User: The target is a type III secretion protein from the Yersinia pseudotuberculosis complex.

Target sequence: GGGSWVCRFYQGKHRGVEVELPHGRCVFGSDPLQSDIVLSDSEIAPVHLVLMVDEEGIRLTDSAEPLLQEGLPVPLGTLLRAGSCLEVGFLLWTFVAVGQPLPETLQVPTQRKEPTDRLPRSR

Starting minibinder: QEEEIERGGIIVRIRLVRREDGTYHLEARVRRGGRTKFVLFQVPEDKMSLSEVLKNGARRLFDLFLESQ

Predicted starting complex, target first:
Amino acid sequence: GGGSWVCRFYQGKHRGVEVELPHGRCVFGSDPLQSDIVLSDSEIAPVHLVLMVDEEGIRLTDSAEPLLQEGLPVPLGTLLRAGSCLEVGFLLWTFVAVGQPLPETLQVPTQRKEPTDRLPRSR
Amino acid sequence: QEEEIERGGIIVRIRLVRREDGTYHLEARVRRGGRTKFVLFQVPEDKMSLSEVLKNGARRLFDLFLESQ
């Protein structure tokens, strides 16, 4: 089917690239055999993000890391908001309806101060 | 620049795109039957001519989709 949505990448080796998304299951990833949108970048998993795309929008089907929408993780099956800041690990992107302007920049939430090293020894 | 090459029922349309940092990447559309894959990868060498970069990129995609099976 034809594209109803266009996306743009905002970070990494493919920053600035815009691509119309095919309808149906759409895979972003580094593995060219498993992916529909192939991103050749060491920071991108072989199957990094799996979407279901139709005229109503784009739904999250699976992801290699949590998908953050405006800095908040969303569950699988979520209908993603057009124009929102979408993060899956290193992948930073958004989408809009074909014919609408893509944002020039994204405002990425930067408030996460995560001392991920908070797990002391088992004591 | 853009090239279109057809081989073995596969059409590869490939072009070179300049990025904002002055480096280049390849955009390729690989069509087999009714489905198109969109492939993005960074140009590995900047000493090759643009035509050679396009043809080498296309060759890799044909090798991948025709002969890696």

Reply: All structures and binding effects discussed here are computed, not measured.

User: Binder V17 has no steady target contact, and binder R19 hydrogen-bonds to target K13's backbone. Is V17Q with R19Q expected to increase affinity?

Reply: No; a decrease is expected, so the starting design remains our reference, the best so far. No reliable bound structure emerges to explain why.

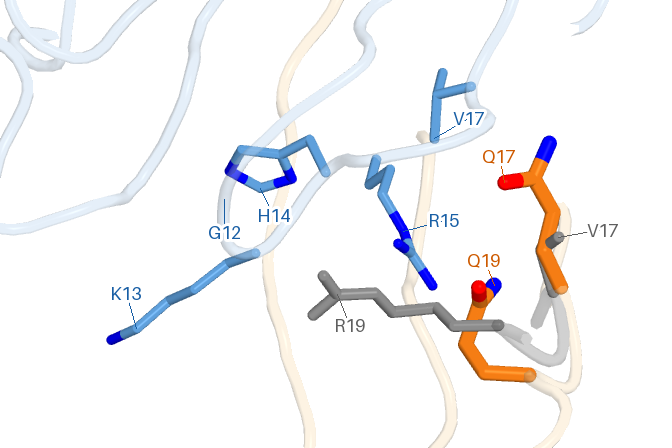
V17Q and R19Q overlaid on the earlier pose near target K13, R15 and V17, with old side chains gray, new ones orange and target residues blue. Here and below, any dashes link polar atoms that lie close in one sampled model; the text follows the consensus of the predictions, so the two can differ.

User: Next, R19 changes alongside binder S49, a loop residue without steady contacts, and F65, which rests against target P32 and L33. Briefly: R19H, S49F, F65Y and binding?

Reply: Little predicted effect. H19 keeps the bond to target K13, and F49 stays unengaged. Y65 adds a hydrogen bond to target P32's backbone, while binder R35 loses one to target R25's, perhaps offsetting it.

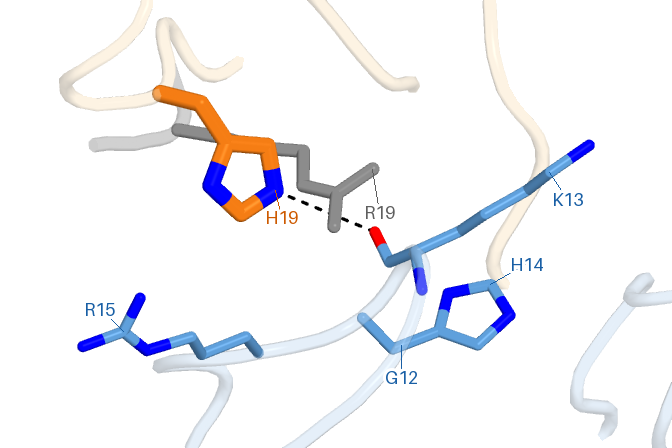
R19H beside target K13, H14 and R15.

User: Binder F41 grazes target H14 and S40. Does F41E, with R19Q replacing the arginine bonded to target K13, weaken binding?

Reply: No, it greatly strengthens predicted binding, and this variant becomes the reference. E41 lies against target S40, Q19 skims target R15, and binder H25 gains contact with target H14. Glutamate may suit this polar patch better than phenylalanine, but neither mutation is isolated.

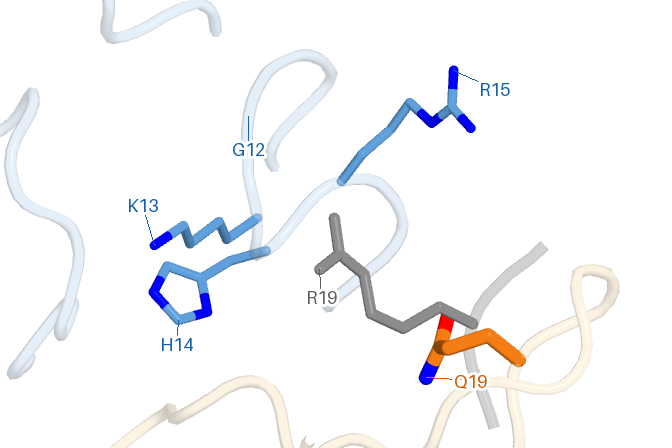
R19Q near target K13, H14 and R15.

User: Binder L40 nestles among target F9, H14, V17 and L39, pairing its backbone with target V38 and S40. Binder L64, in the helix, touches target P32 and L33. Is L40I with L64P likely to harm binding?

Reply: Yes, likely very harmful, with no dependable bound arrangement. Proline may disrupt the helix, and isoleucine, branched near the backbone, may fit leucine's site poorly.

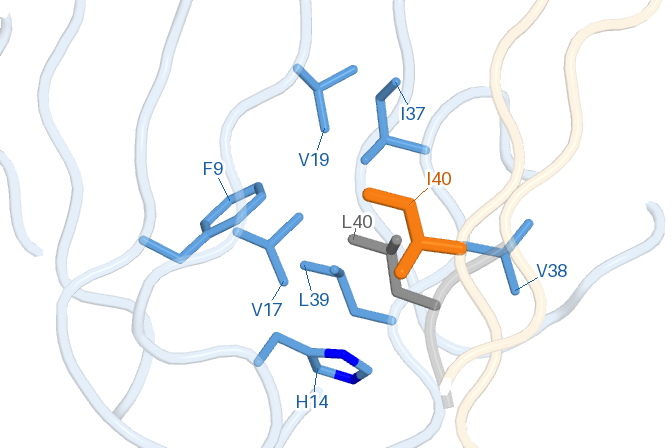
L40I among target F9, H14, V17 and L39.

User: Binder R35 forms a salt bridge with target D36. Changing it alongside the L40 and F65 contacts, does the R35F, L40I, F65N variant hold on as well as before?

Reply: No, it is predicted to hold on far less well, and its placement is uncertain. Phenylalanine cannot form the salt bridge, asparagine offers little hydrophobic surface, and L40I is again a suspect.

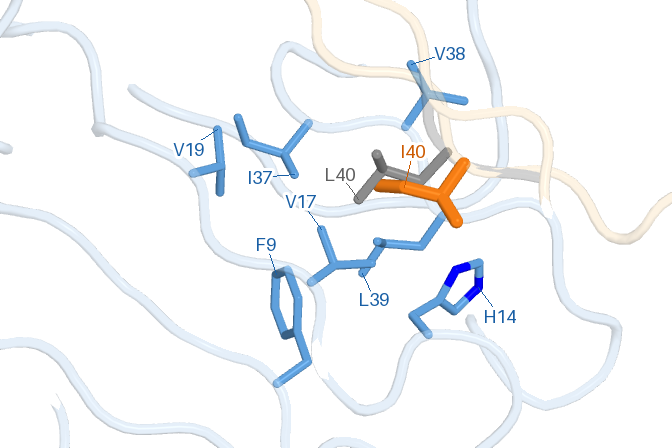
L40I facing target F9, V17, I37 and L39.

User: Binder F38 touches target V19 and I37 and pairs backbones with target D36 and V38; binder F65 covers target P32 and L33. Is F38R with F65Y expected to increase affinity?

Reply: No; essentially no change is expected. R38 preserves those contacts, probably because its long stem supplies nonpolar surface. Y65 bonds to target P32's backbone as binder K37 stops doing so.

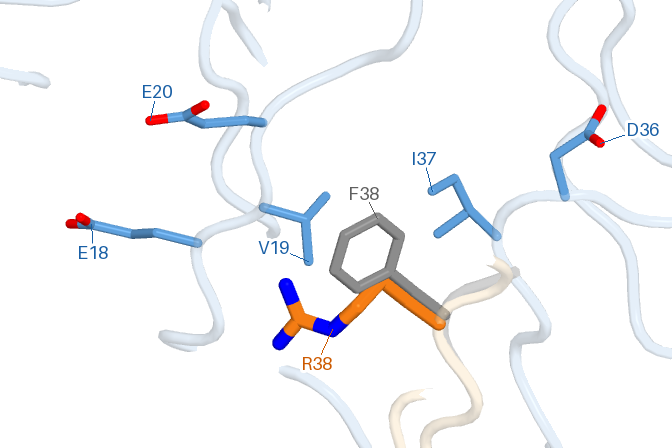
F38R beside target V19, D36 and I37.

User: Binder E27 only brushes target V17, while binder L40 and F65 occupy their hydrophobic patches. Briefly: E27Y, L40M, F65Y and binding?

Reply: They impair predicted binding. Y27 meets target V17, and Y65 again takes over K37's bond. M40 keeps leucine's neighbours but loses a hydrogen bond to target S40. Since F65Y appears tolerated elsewhere, the other mutations are likelier causes.

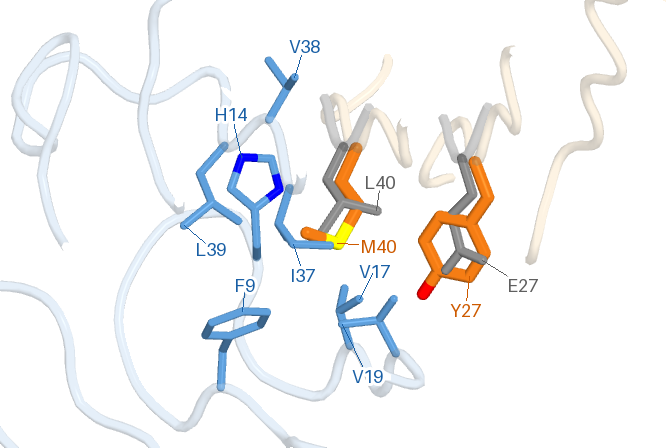
L40M and E27Y near target F9, H14, V17 and L39.

User: Binder R35 pairs with target D36, binder E41 touches target S40, and binder L64 meets target P32 and L33. Do R35Q, E41Y and L64S weaken binding?

Reply: Yes, severely in the prediction, which yields no trustworthy complex. Losing the salt bridge, restoring an aromatic at 41 or making 64 small and polar could each contribute.

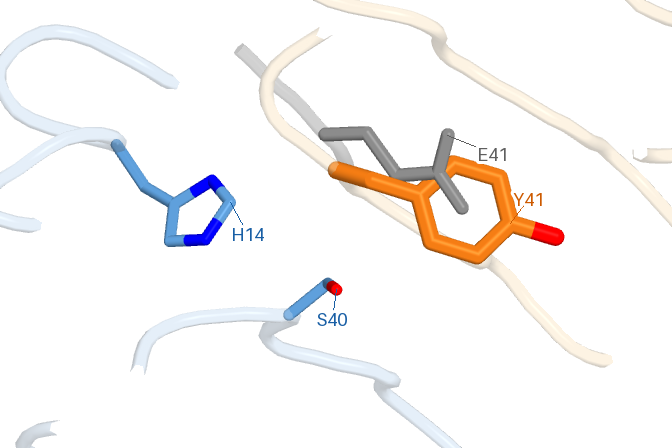
E41Y beside target H14 and S40.

User: Binder H25 leans on target H14, binder E27 grazes target V17, and binder D46, in a loop, lacks steady contacts. Are H25S, E27I and D46P likely to be harmful?

Reply: No, likely beneficial, and all are carried into the new reference. S25 hydrogen-bonds to target H14, I27 settles against target V17, and P46 stays unengaged. Binder K37 gains contact with target D36, though L40 and E41 lose some with target L39 and S40. Matching hydroxyl to histidine and hydrocarbon to valine may outweigh those losses.

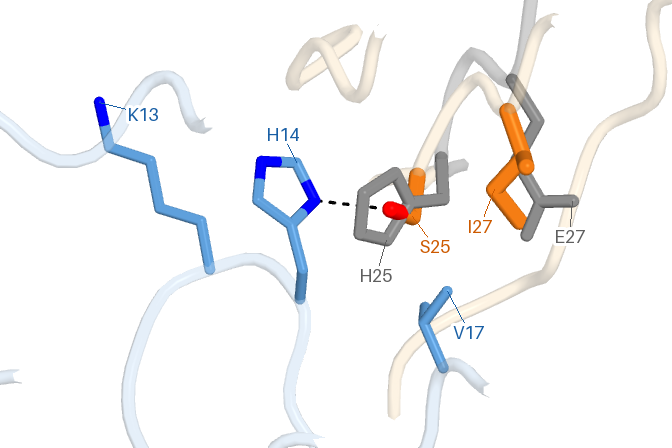
H25S and E27I near target K13, H14 and V17.

User: Binder R15 just reaches target E18. Does the R15G variant hold on as well as the reference?

Reply: No, its predicted hold is weaker. G15 makes no lasting contact. Glycine may loosen the binder's strand or remove a weak attraction to the glutamate.

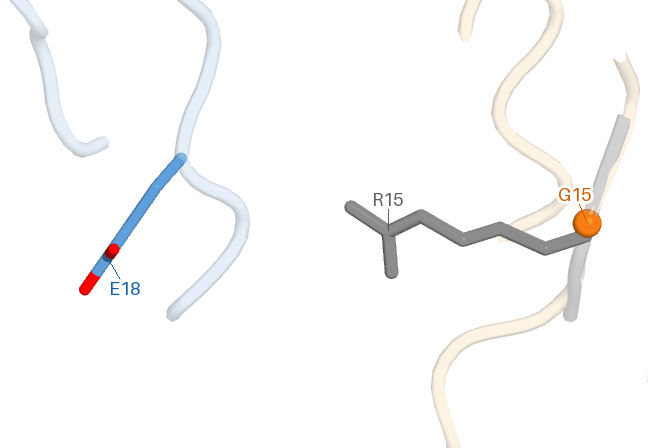
R15G opposite target E18.

User: Binder S25 bonds to target H14, and binder F65 covers target P32 and L33. Is S25D with F65Y expected to increase affinity?

Reply: No; about the same affinity is expected. D25 trades that bond for contact with target V17, and Y65 again replaces K37's bond. Binder L40 regains contacts with target L39 and S40, possibly compensating.

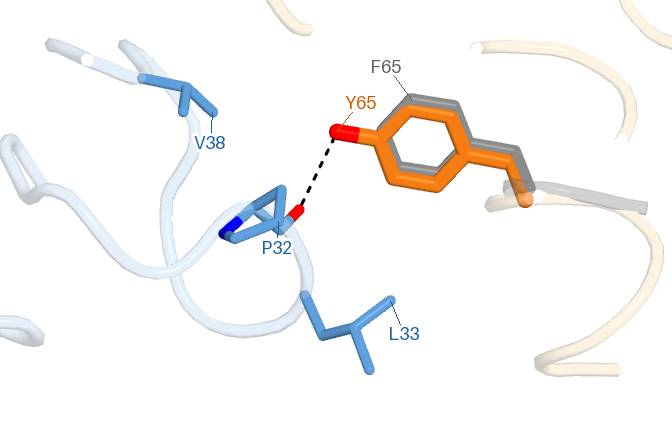
F65Y beside target P32, L33 and V38.

User: Binder Q19 now hydrogen-bonds to target R15's backbone; binder E4 and P44 have no steady target partners. Briefly: E4V, Q19H, P44E and binding?

Reply: Modelled binding is impaired. H19 bonds to target K13's backbone instead and touches target H14. That switch may be unfavorable, though V4 and E44, still unengaged, could affect the fold.

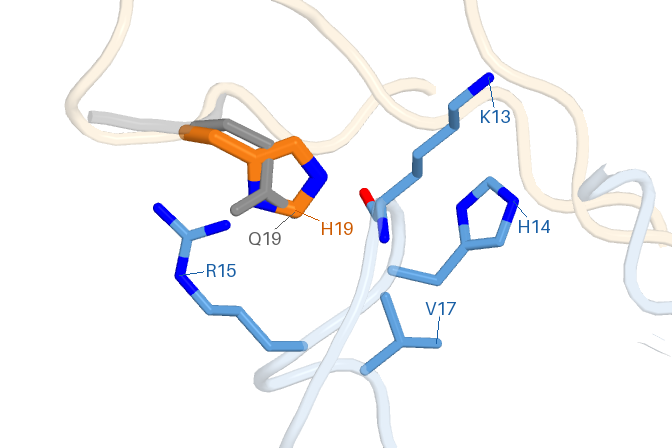
Q19H near target K13, H14 and R15.

User: Binder F38 lies against target V19 and I37, and binder L40 against target F9, H14 and V17. Does F38L with L40V weaken binding?

Reply: Yes, a large loss is predicted. L38 retains its partners, but V40 touches target L39 instead of F9, and binder S25 loses its bond to target H14. Valine may be too short for this site.

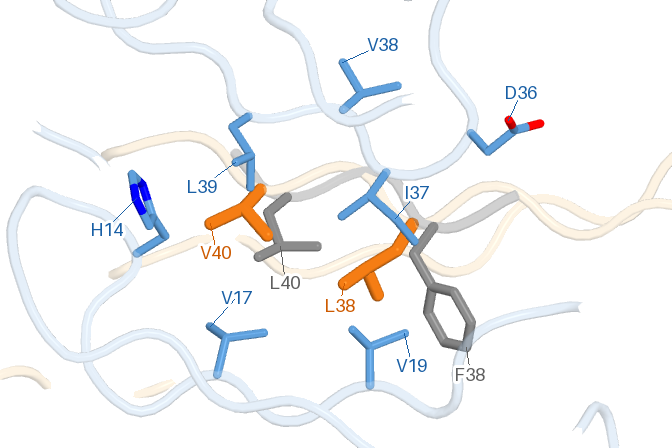
L40V and F38L among target H14, V17, V19 and I37.

User: Binder E20 skims target R15, and binder S68 touches target L33. Is E20A with S68A likely to be harmful?

Reply: No, likely neutral. A20 has no steady contact and A68 still meets target L33, suggesting that neither original side chain contributes much here.

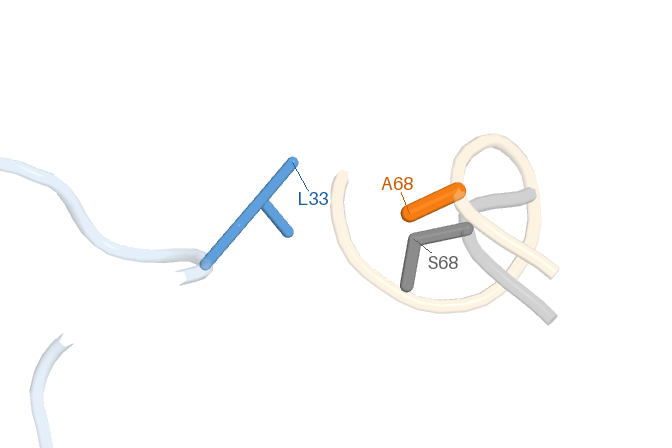
S68A beside target L33.

User: Binder R15 lightly touches target E18, binder E41 grazes target H14 and S40, and binder F65 covers target P32 and L33. Does the R15F, E41D, F65L variant hold on as well?

Reply: No, its computed hold is far weaker. D41 remains marginal, F15 and L65 make no steady contacts, and binder S25 loses its bond to target H14. Removing the ring at 65 is one plausible cause.

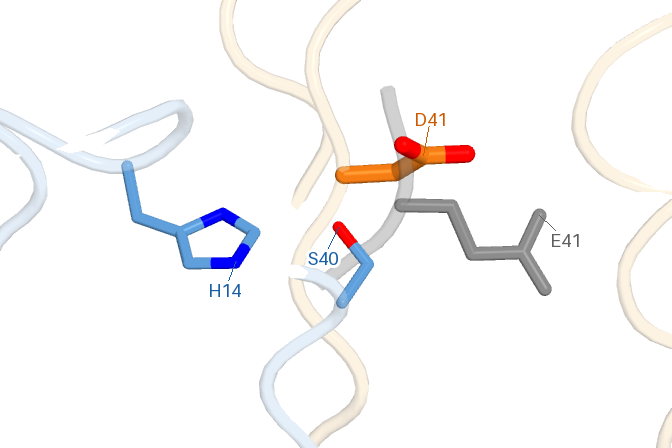
E41D near target H14 and S40.

User: Binder R35 makes its salt bridge with target D36, and binder L40 reaches target F9, H14 and V17. Is R35Y with L40V expected to increase affinity?

Reply: No; a large decrease is expected. Y35 replaces the salt bridge with a hydrogen bond. V40 again misses target F9, and binder S25 again releases target H14. The repetition points toward L40V without isolating it.

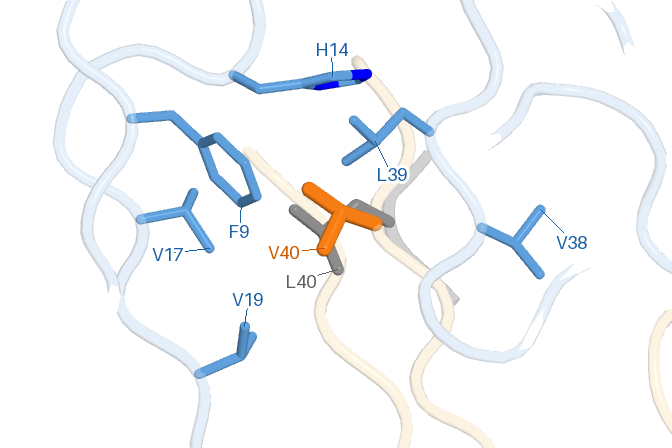
L40V among target F9, H14, V17 and L39.

User: Binder V17 still has no steady target contact. Briefly: V17Q alone and binding?

Reply: It improves predicted binding and joins the reference. Q17 hydrogen-bonds to target G16's backbone and lies against target V17, probably thanks to its longer reach and amide tip. The same mutation fares worse alongside R19Q in the starting design, so its benefit appears to depend on the surrounding sequence.

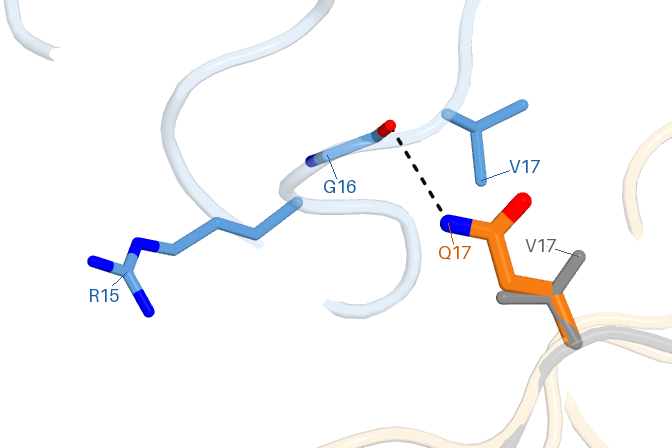
V17Q beside target R15, G16 and V17.

User: Binder Q19 bonds to target R15's backbone, and binder L40 sits among target F9, H14 and V17. Does Q19K with L40M weaken binding?

Reply: Yes, predicted binding falls sharply. K19 switches to target K13's backbone, and M40 additionally reaches target V19, I37 and L39. However, binder Q17 loses contact with target V17, and binder S25 loses its bonds to target K13 and H14. The longer side chains may displace these neighbours, so added contacts need not help.

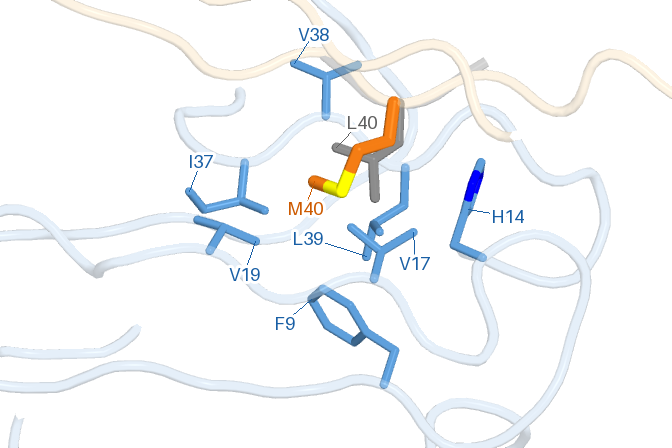
L40M among target F9, H14, V19 and I37.

User: Which design comes out best overall?

Reply: The one carrying V17Q, R19Q, H25S, E27I, F41E and D46P. It has a confidently modelled interface and is predicted to bind far better than the start.

Its sequence: QEEEIERGGIIVRIRLQRQEDGTYSLIARVRRGGRTKFVLEQVPEPKMSLSEVLKNGARRLFDLFLESQ

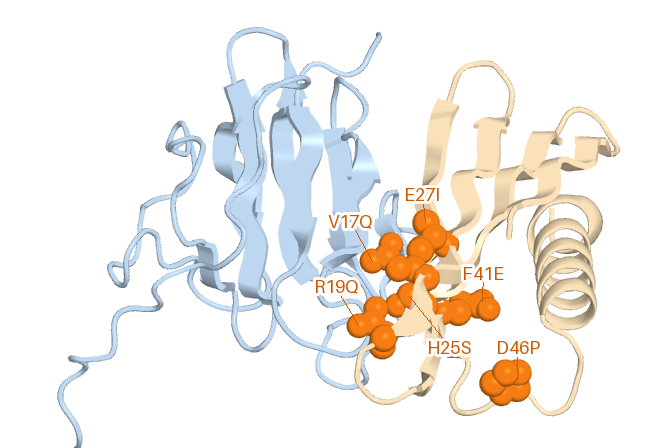
The final complex, with the target pale blue, the binder pale orange and side chains that differ from the start as orange spheres.

User: What does this target want from a binder?

Reply: The predictions favor a binder strand whose positions 38 and 40 pair with the backbone of target D36, V38 and S40. Leucine is preferred at 40, reaching target F9, H14 and V17. Every variant with isoleucine, valine or methionine there fares worse, though each carries other mutations. Position 38 appears more permissive, accepting phenylalanine or arginine against target V19 and I37.

On the binder's helix, they favor leucine at 64 and phenylalanine or tyrosine at 65, covering the patch formed by target P32 and L33. Along target K13 to G16, they favor neutral hydrogen-bonding side chains: binder Q17, Q19 and S25. Binder I27 supplies hydrophobic contact with target V17, and E41 accompanies a large predicted gain. Of these gains, only Q17's is isolated.

They argue against glycine at binder 15 and, less certainly because the mutations come in groups, against proline or serine at 64, asparagine or leucine at 65, and replacing binder R35.